Reshaping a minibinder against a cyclin-dependent kinases regulatory subunit

Our target was the cyclin-dependent kinases regulatory subunit from Neoptera.

Target sequence: MPDTIQYSEKYSDDQYEYRHVILPIELGRKVPKSHLMTESEWRNLGVQQSPGWVHYMMHGPGTCQFFIQ

Starting binder sequence: SSEEFQELLKRFHRAYLKLRPYIAARNYDGVIRMARKILRILDEMERFLKENDIKYKEVELDMVEDTREKMKEIMEEAREAMQ

Predicted complex (target, then binder):
Amino acid sequence: MPDTIQYSEKYSDDQYEYRHVILPIELGRKVPKSHLMTESEWRNLGVQQSPGWVHYMMHGPGTCQFFIQ
Amino acid sequence: SSEEFQELLKRFHRAYLKLRPYIAARNYDGVIRMARKILRILDEMERFLKENDIKYKEVELDMVEDTREKMKEIMEEAREAMQ
């Protein structure tokens, strides 16, 4: 388990770019389970990426979060 | 290689993006078909992770297992709705 937020490389197809981040356990516990995060919410967790990335998949454990743009 | 795992991830994402409109449209047959496809992709991802030395593979394996459980739940709910 990482001590800091880990960012995957970006990968893409004809329609979208994708990326996922791996969160330390303590941050993963703070991920909302009831809704997809807004930009403000994931920035408040400490995720640092350009505007336009959209959290698009709910994930229970919270330690692996997927973004699309 | 990481490129190989990225291709599996893209296949997963594309299938997941197709699943969501089937759910919204209450197309239960489509939901079951796409969830089965996602389960097969998750099996490929699991095999890849177990056979390769991927950084933080335990996190990736946990994500695969969580997603598998959700797909099985979605399929069961769709089957019940069709009755």

Every structure and outcome here came from computation, and none was confirmed by experiment.

We began with the starting binder as the reference and a variant carrying L9E, Y56Q and D66N. L9, in helix 1, had packed on target Y11 and F66, the binder's loop residue Y56 on target M1, P2, Q6 and I22, and D66, in helix 3, on target H59 and P61, with a hydrogen bond to the G60 backbone. This variant was predicted to underperform the reference by a wide margin. No reliable pose emerged, perhaps because polar side chains had replaced hydrophobic packing at both 9 and 56.

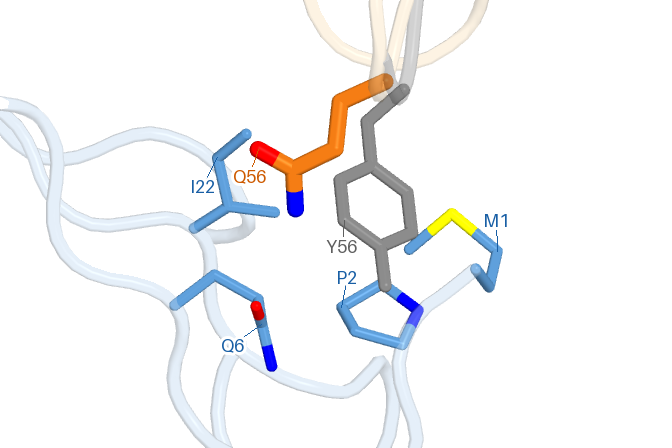
Binder Y56Q, overlaid on the earlier pose, with the old side chain in gray, the new one in orange and target M1, P2, Q6 and I22 in blue. Throughout, dashed lines are the polar contacts of just the one model drawn; a bond that most other predictions lack is treated as absent in the text.

Next came L17F in helix 1 and K70I in helix 3. L17 had rested on target Y16 and Y56, while K70 only grazed target M58, H59 and G60. The pair left the binder a weaker one in the prediction. F17 additionally reached target Y18 and I68, and I70 packed on target H59 and G60, but binder L9, Y56 and V59 each lost some packing. The new contacts may have come at the expense of the fit elsewhere.

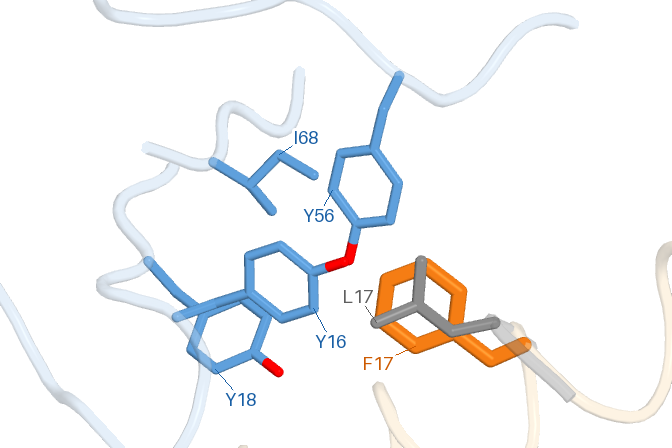
Binder L17F with target Y16, Y18, Y56 and I68.

Then we had H13D with K70R. H13, in helix 1, had hydrogen-bonded to target Y11 and Y56 and packed against those rings, Y18 and F66; K70 lay at the fringe. The computed result was far weaker binding, with no dependable pose. Burying a carboxylate among aromatic rings is costly, which makes H13D the likelier cause, although it was not tested alone.

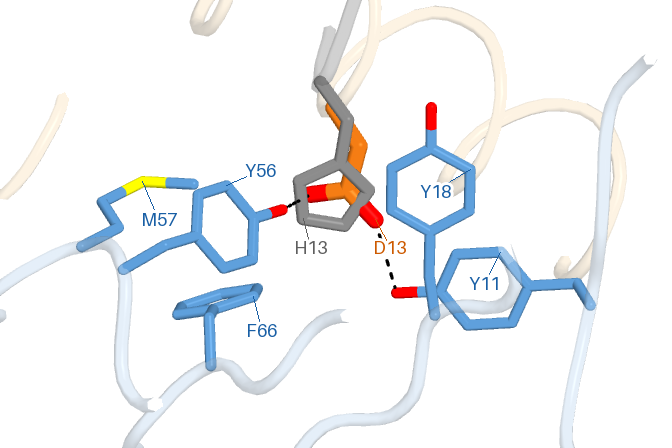
Binder H13D with target Y11, Y18, Y56, M57 and F66.

E60Y and K70Y put tyrosines into helix 3, where E60 had hydrogen-bonded to target H20 and K70 had made little contact. Modeling suggested that the binder gained affinity, and this variant became the reference. Y60 kept the hydrogen bond while packing on target H20, I22 and C64, and Y70 lay against target H59. Tyrosine offers both a polar tip and a broad face, plausibly a good match for the strand surface around target H20, though either substitution could have contributed.

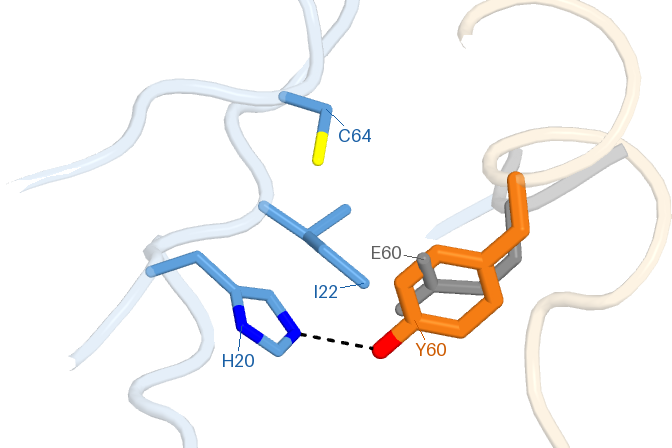
Binder E60Y with target H20, I22 and C64.

On that background came L9S, Y60F and D66R. L9 had touched target Y11 and F66, Y60 had its hydrogen bond and ring packing, and D66 now sat on target G60 and P61. This variant bound less well than the reference in the model. S9 no longer reached target F66, F60 kept the packing but could not hydrogen-bond to target H20, and R66 bonded to the target P61 backbone. Losing the leucine's bulk or the tyrosine's hydroxyl could each have mattered.

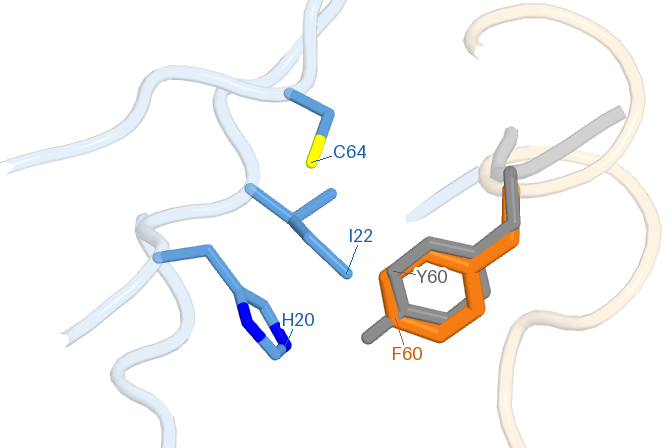
Binder Y60F with target H20, I22 and C64.

Another variant combined K10D and F12M in helix 1 with V59Y in helix 3. K10 had packed on target Y11, S12 and Y18 and bonded to the S12 backbone, F12 had covered target M57, and V59 had touched target I22 and T63. These substitutions left a much weaker predicted binder. M12 stayed on target M57 and Y59 extended to target M1 and P2, but D10 hardly reached the target. A short acid near target D13 seemed a poor replacement for lysine, though the other changes may have shared the blame.

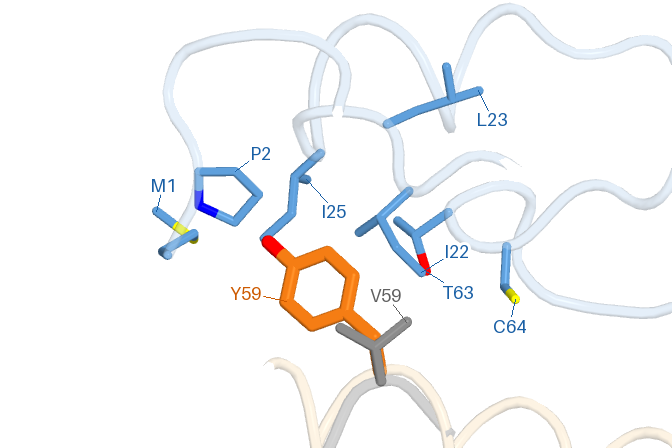
Binder V59Y with target M1, P2, I22 and T63.

Y60T and D66L replaced the ring lying on target H20, I22 and C64 and the aspartate beside target G60 and P61. Here the calculation gave far weaker binding. T60 still bonded to target H20 but lost I22 and C64, and L66 touched only target P61. The pose shifted, and helix 1 lost some of its packing on target Y16, Y56 and M57. A hydrogen bond at 60 was apparently not enough to hold this variant in place.

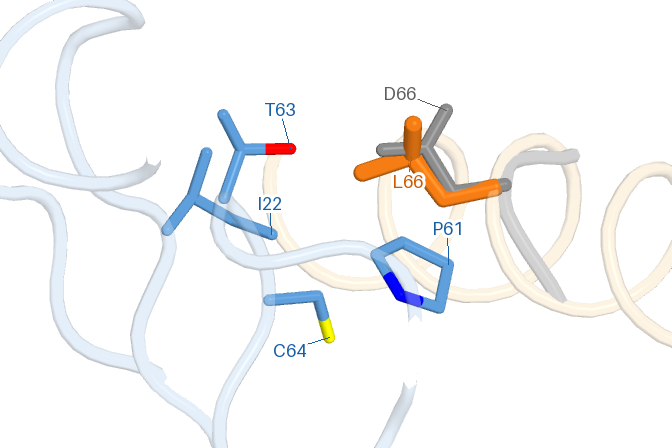
Binder D66L, with the old binder overlaid on the new pose, near target I22, P61, T63 and C64.

Q6M changed a residue early in helix 1 that had leaned on target Y11. According to the model, the binder retained about the same affinity, so the reference stood. M6 touched target H20 as well as Y11, while binder R20 lost a hydrogen bond to the target Y56 backbone. Those changes may have been minor, or may have cancelled.

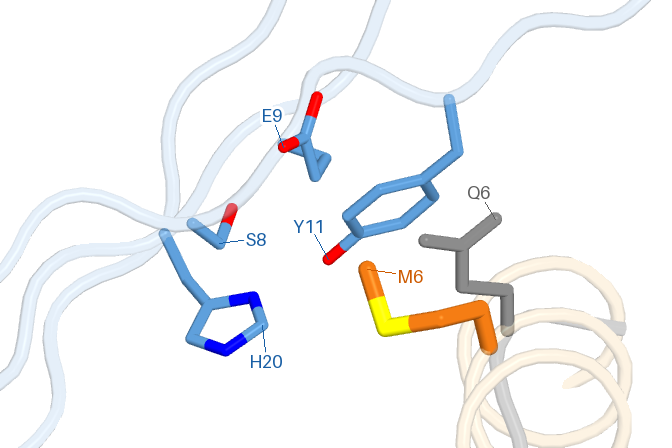
Binder Q6M with target S8, E9, Y11 and H20.

K10Y, on its own, replaced the lysine that lay along target Y11, S12 and Y18. The variant fell short of the reference in predicted binding. Y10 packed on target D13 and Y18 but gave up Y11 and S12, including the backbone hydrogen bond. Presumably the rigid ring could not settle where an aliphatic chain had fitted.

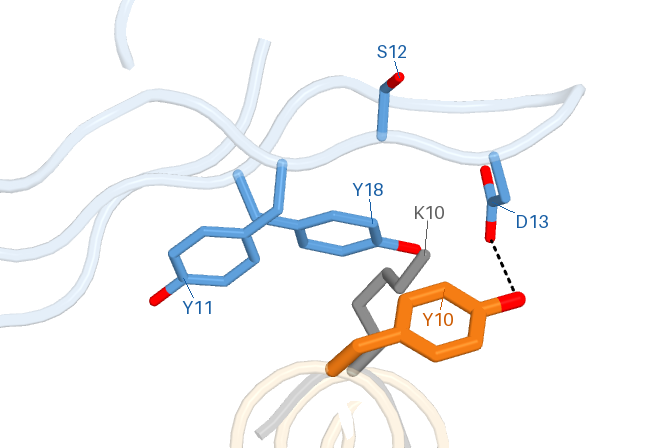
Binder K10Y with target Y11, S12, D13 and Y18.

D66H altered only the aspartate resting on target G60 and P61. It made for a stronger binder in the prediction and became the reference. H66 touched the same residues, while binder F12 picked up target F66 and binder M63 picked up target C64. Those gains had also appeared with K10Y, so the contacts did not really explain the result. A largely neutral ring might simply suit this glycine and proline loop better than a carboxylate.

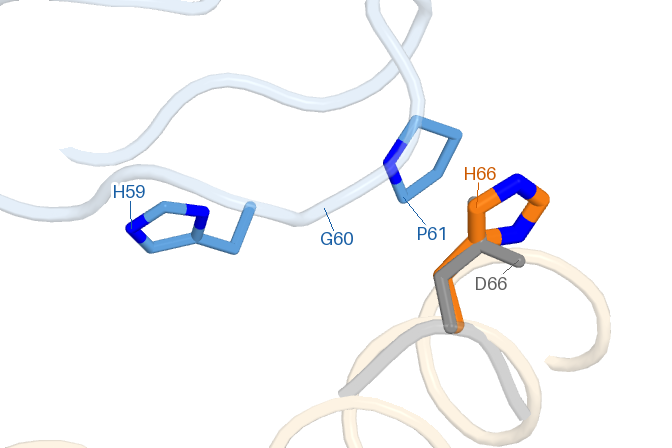
Binder D66H with target H59, G60 and P61.

R14Y was then paired with V59Y. R14, in helix 1, had formed a salt bridge with target D13, and V59 had packed on target M1, I22 and T63. Computed binding was much weaker. Y14 scarcely touched target D13, while Y59 added target P2. The lost salt bridge was one candidate, but V59Y had now appeared in two large losses, suggesting that the ring was too bulky for this spot.

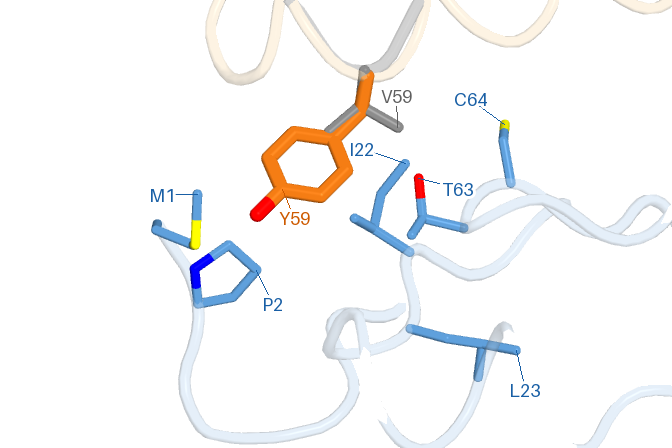
Binder V59Y with target M1, P2, I22 and T63.

Y16G removed a helix 1 side chain that had packed on target Y56 and M57. The modeling indicated that the binder lost affinity. G16 barely brushed target Y56, and binder R20 lost its bond to that residue's backbone. The ring probably supplied useful hydrophobic cover, and glycine may also have loosened the helix.

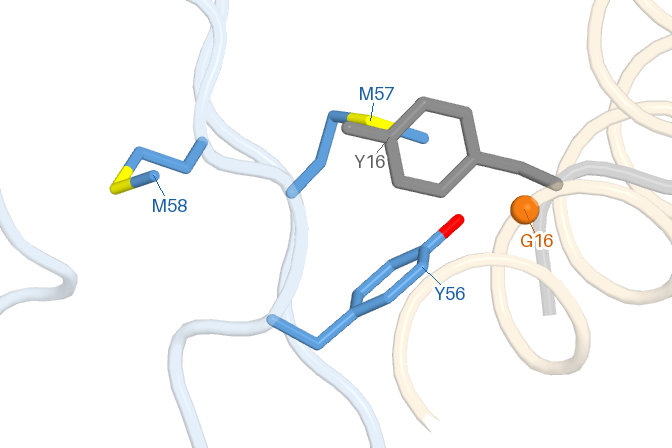
Binder Y16G with target Y56, M57 and M58.

We then came to K10I, H13A and Y56F. K10 had lain along target Y11, S12 and Y18, H13 had bonded to target Y11 and Y56 within the aromatic cluster, and binder Y56 had packed on target P2, Q6 and I22. This variant was predicted to outperform the reference, and it took over that role. I10 kept the lysine's packing and added target D13, A13 sat against target Y18 and Y56, and F56 kept the tyrosine's partners. Binder L17 also reached target I68. The hydrogen bonds at 10 and 13 were evidently dispensable in this combination, perhaps because nonpolar groups cost less to bury, but no substitution could be credited individually.

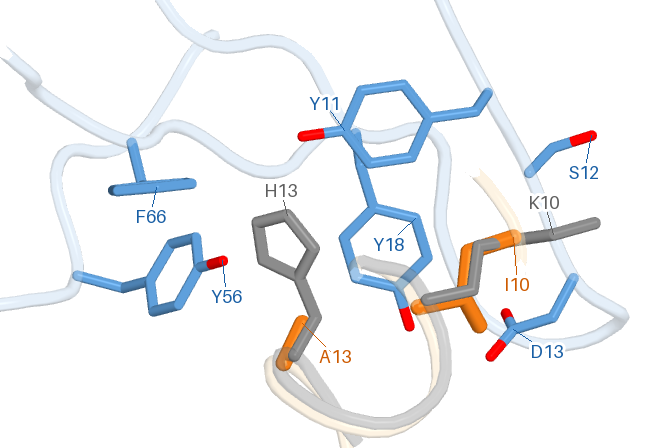
Binder H13A and K10I with target Y11, S12, D13, Y18, Y56 and F66.

F56D, Y60H and D62E followed. F56 had packed on target P2, Q6 and I22, Y60 on target H20, I22 and C64, and D62, in helix 3, on target P61. Together they left the binder far weaker in the model. The pose moved, placing D56 near the like charge of target E9, while H60 bonded to target E9 and H20 and E62 touched target I22. Charge repulsion and lost aromatic packing were both plausible causes.

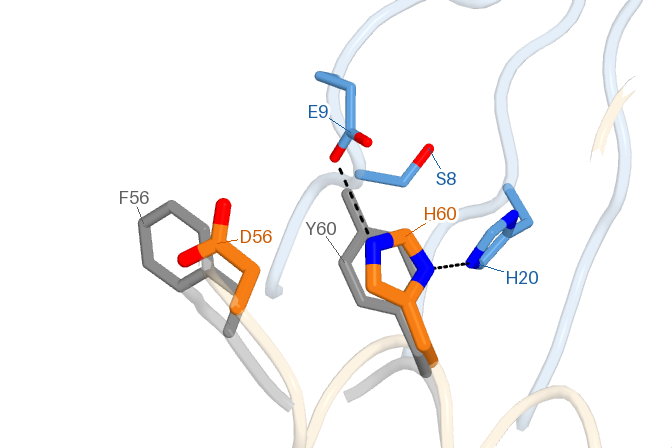
Binder Y60H and F56D, with the old binder overlaid on the new pose, near target S8, E9 and H20.

D62F exchanged that aspartate beside target P61 for an aromatic ring. The calculation gave essentially unaltered binding, and the substitution was not kept. F62 likewise touched only target P61. Binder H66 gained a bond to the target H59 backbone, but binder V59 and Y60 lost some packing, possibly an even trade.

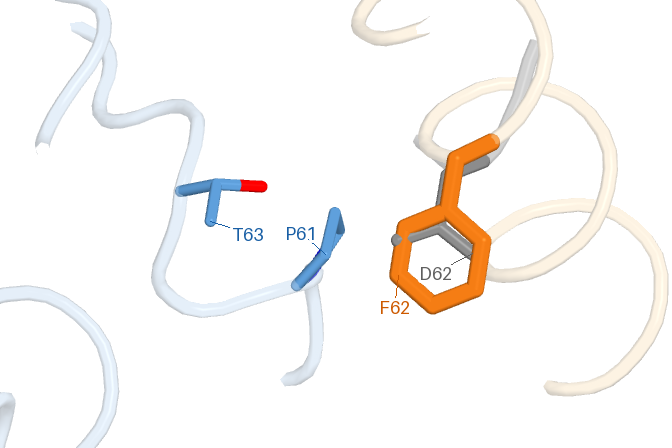
Binder D62F with target P61 and T63.

R14G removed the arginine, which by now formed salt bridges with target D13 and D14. Modeling suggested that the binder kept roughly its affinity, and the reference stayed. G14 made no steady contact. Exposed salt bridges often contribute little because water competes for the charges, and this result pointed further toward V59Y as the trouble in the R14Y variant.

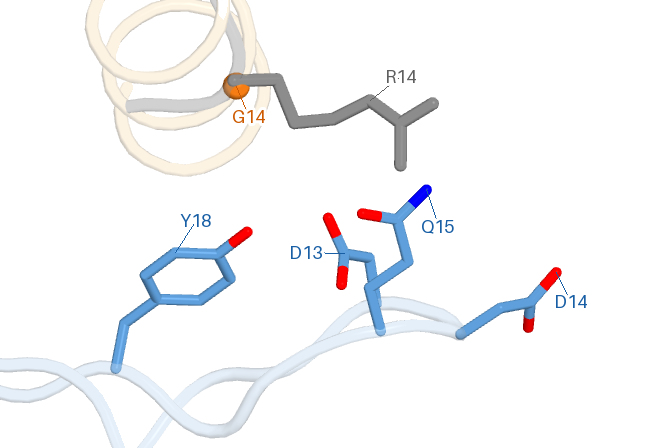
Binder R14G with target D13, D14, Q15 and Y18.

E51R, M63F and E80R came together. E51 in helix 2 and E80 in helix 3 had no lasting target contact, while M63, also in helix 3, had packed on target P61 and F66. This variant roughly matched the reference in predicted binding and was not adopted. The arginines stayed clear of the target, and F63 added target M57, as did binder T67. The site seemed to accept either hydrophobic side chain.

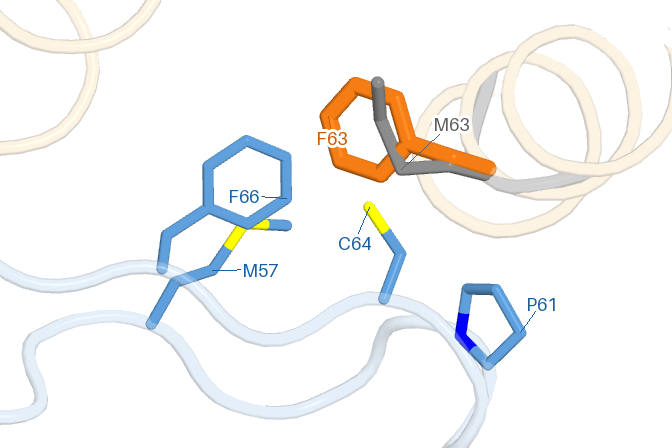
Binder M63F with target M57, P61, C64 and F66.

The best design overall therefore carried K10I, H13A, Y56F, E60Y, D66H and K70Y. It was predicted to bind far better than the starting binder, with a confidently modeled interface.

Final binder sequence: SSEEFQELLIRFARAYLKLRPYIAARNYDGVIRMARKILRILDEMERFLKENDIKFKEVYLDMVEHTREYMKEIMEEAREAMQ

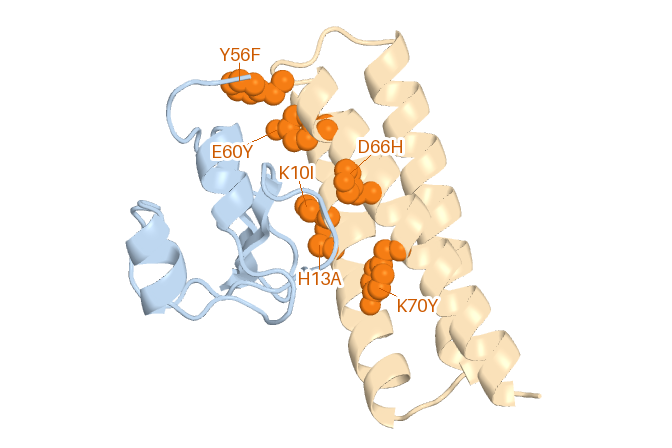
The final complex, with the target in pale blue, the binder in pale orange and the side chains that differ from the start as orange spheres.

So what did this target want? The predictions favored a largely nonpolar face on helix 1, with L9, I10, F12, a small A13, an aromatic Y16 and L17 covering target Y11, Y16, Y18, Y56, M57 and F66. Around target H20 and I22, they favored an aromatic ring at binder 56, a compact valine at 59 and a tyrosine at 60 that both packed and hydrogen-bonded. Along the target loop from H59 to P61, they favored histidine at binder 66, accompanied by methionine or phenylalanine at 63 and tyrosine at 70. Binder positions 6, 14 and 62 tolerated the single substitutions tried.

The predictions argued against tyrosine at binder 10 and glycine at 16. With less certainty, because the changes came in groups, they also argued against acids at 9, 10, 13 and 56, a bulky ring at 59, and giving up the tyrosine at 60. Extra contacts alone did not reliably improve predicted binding.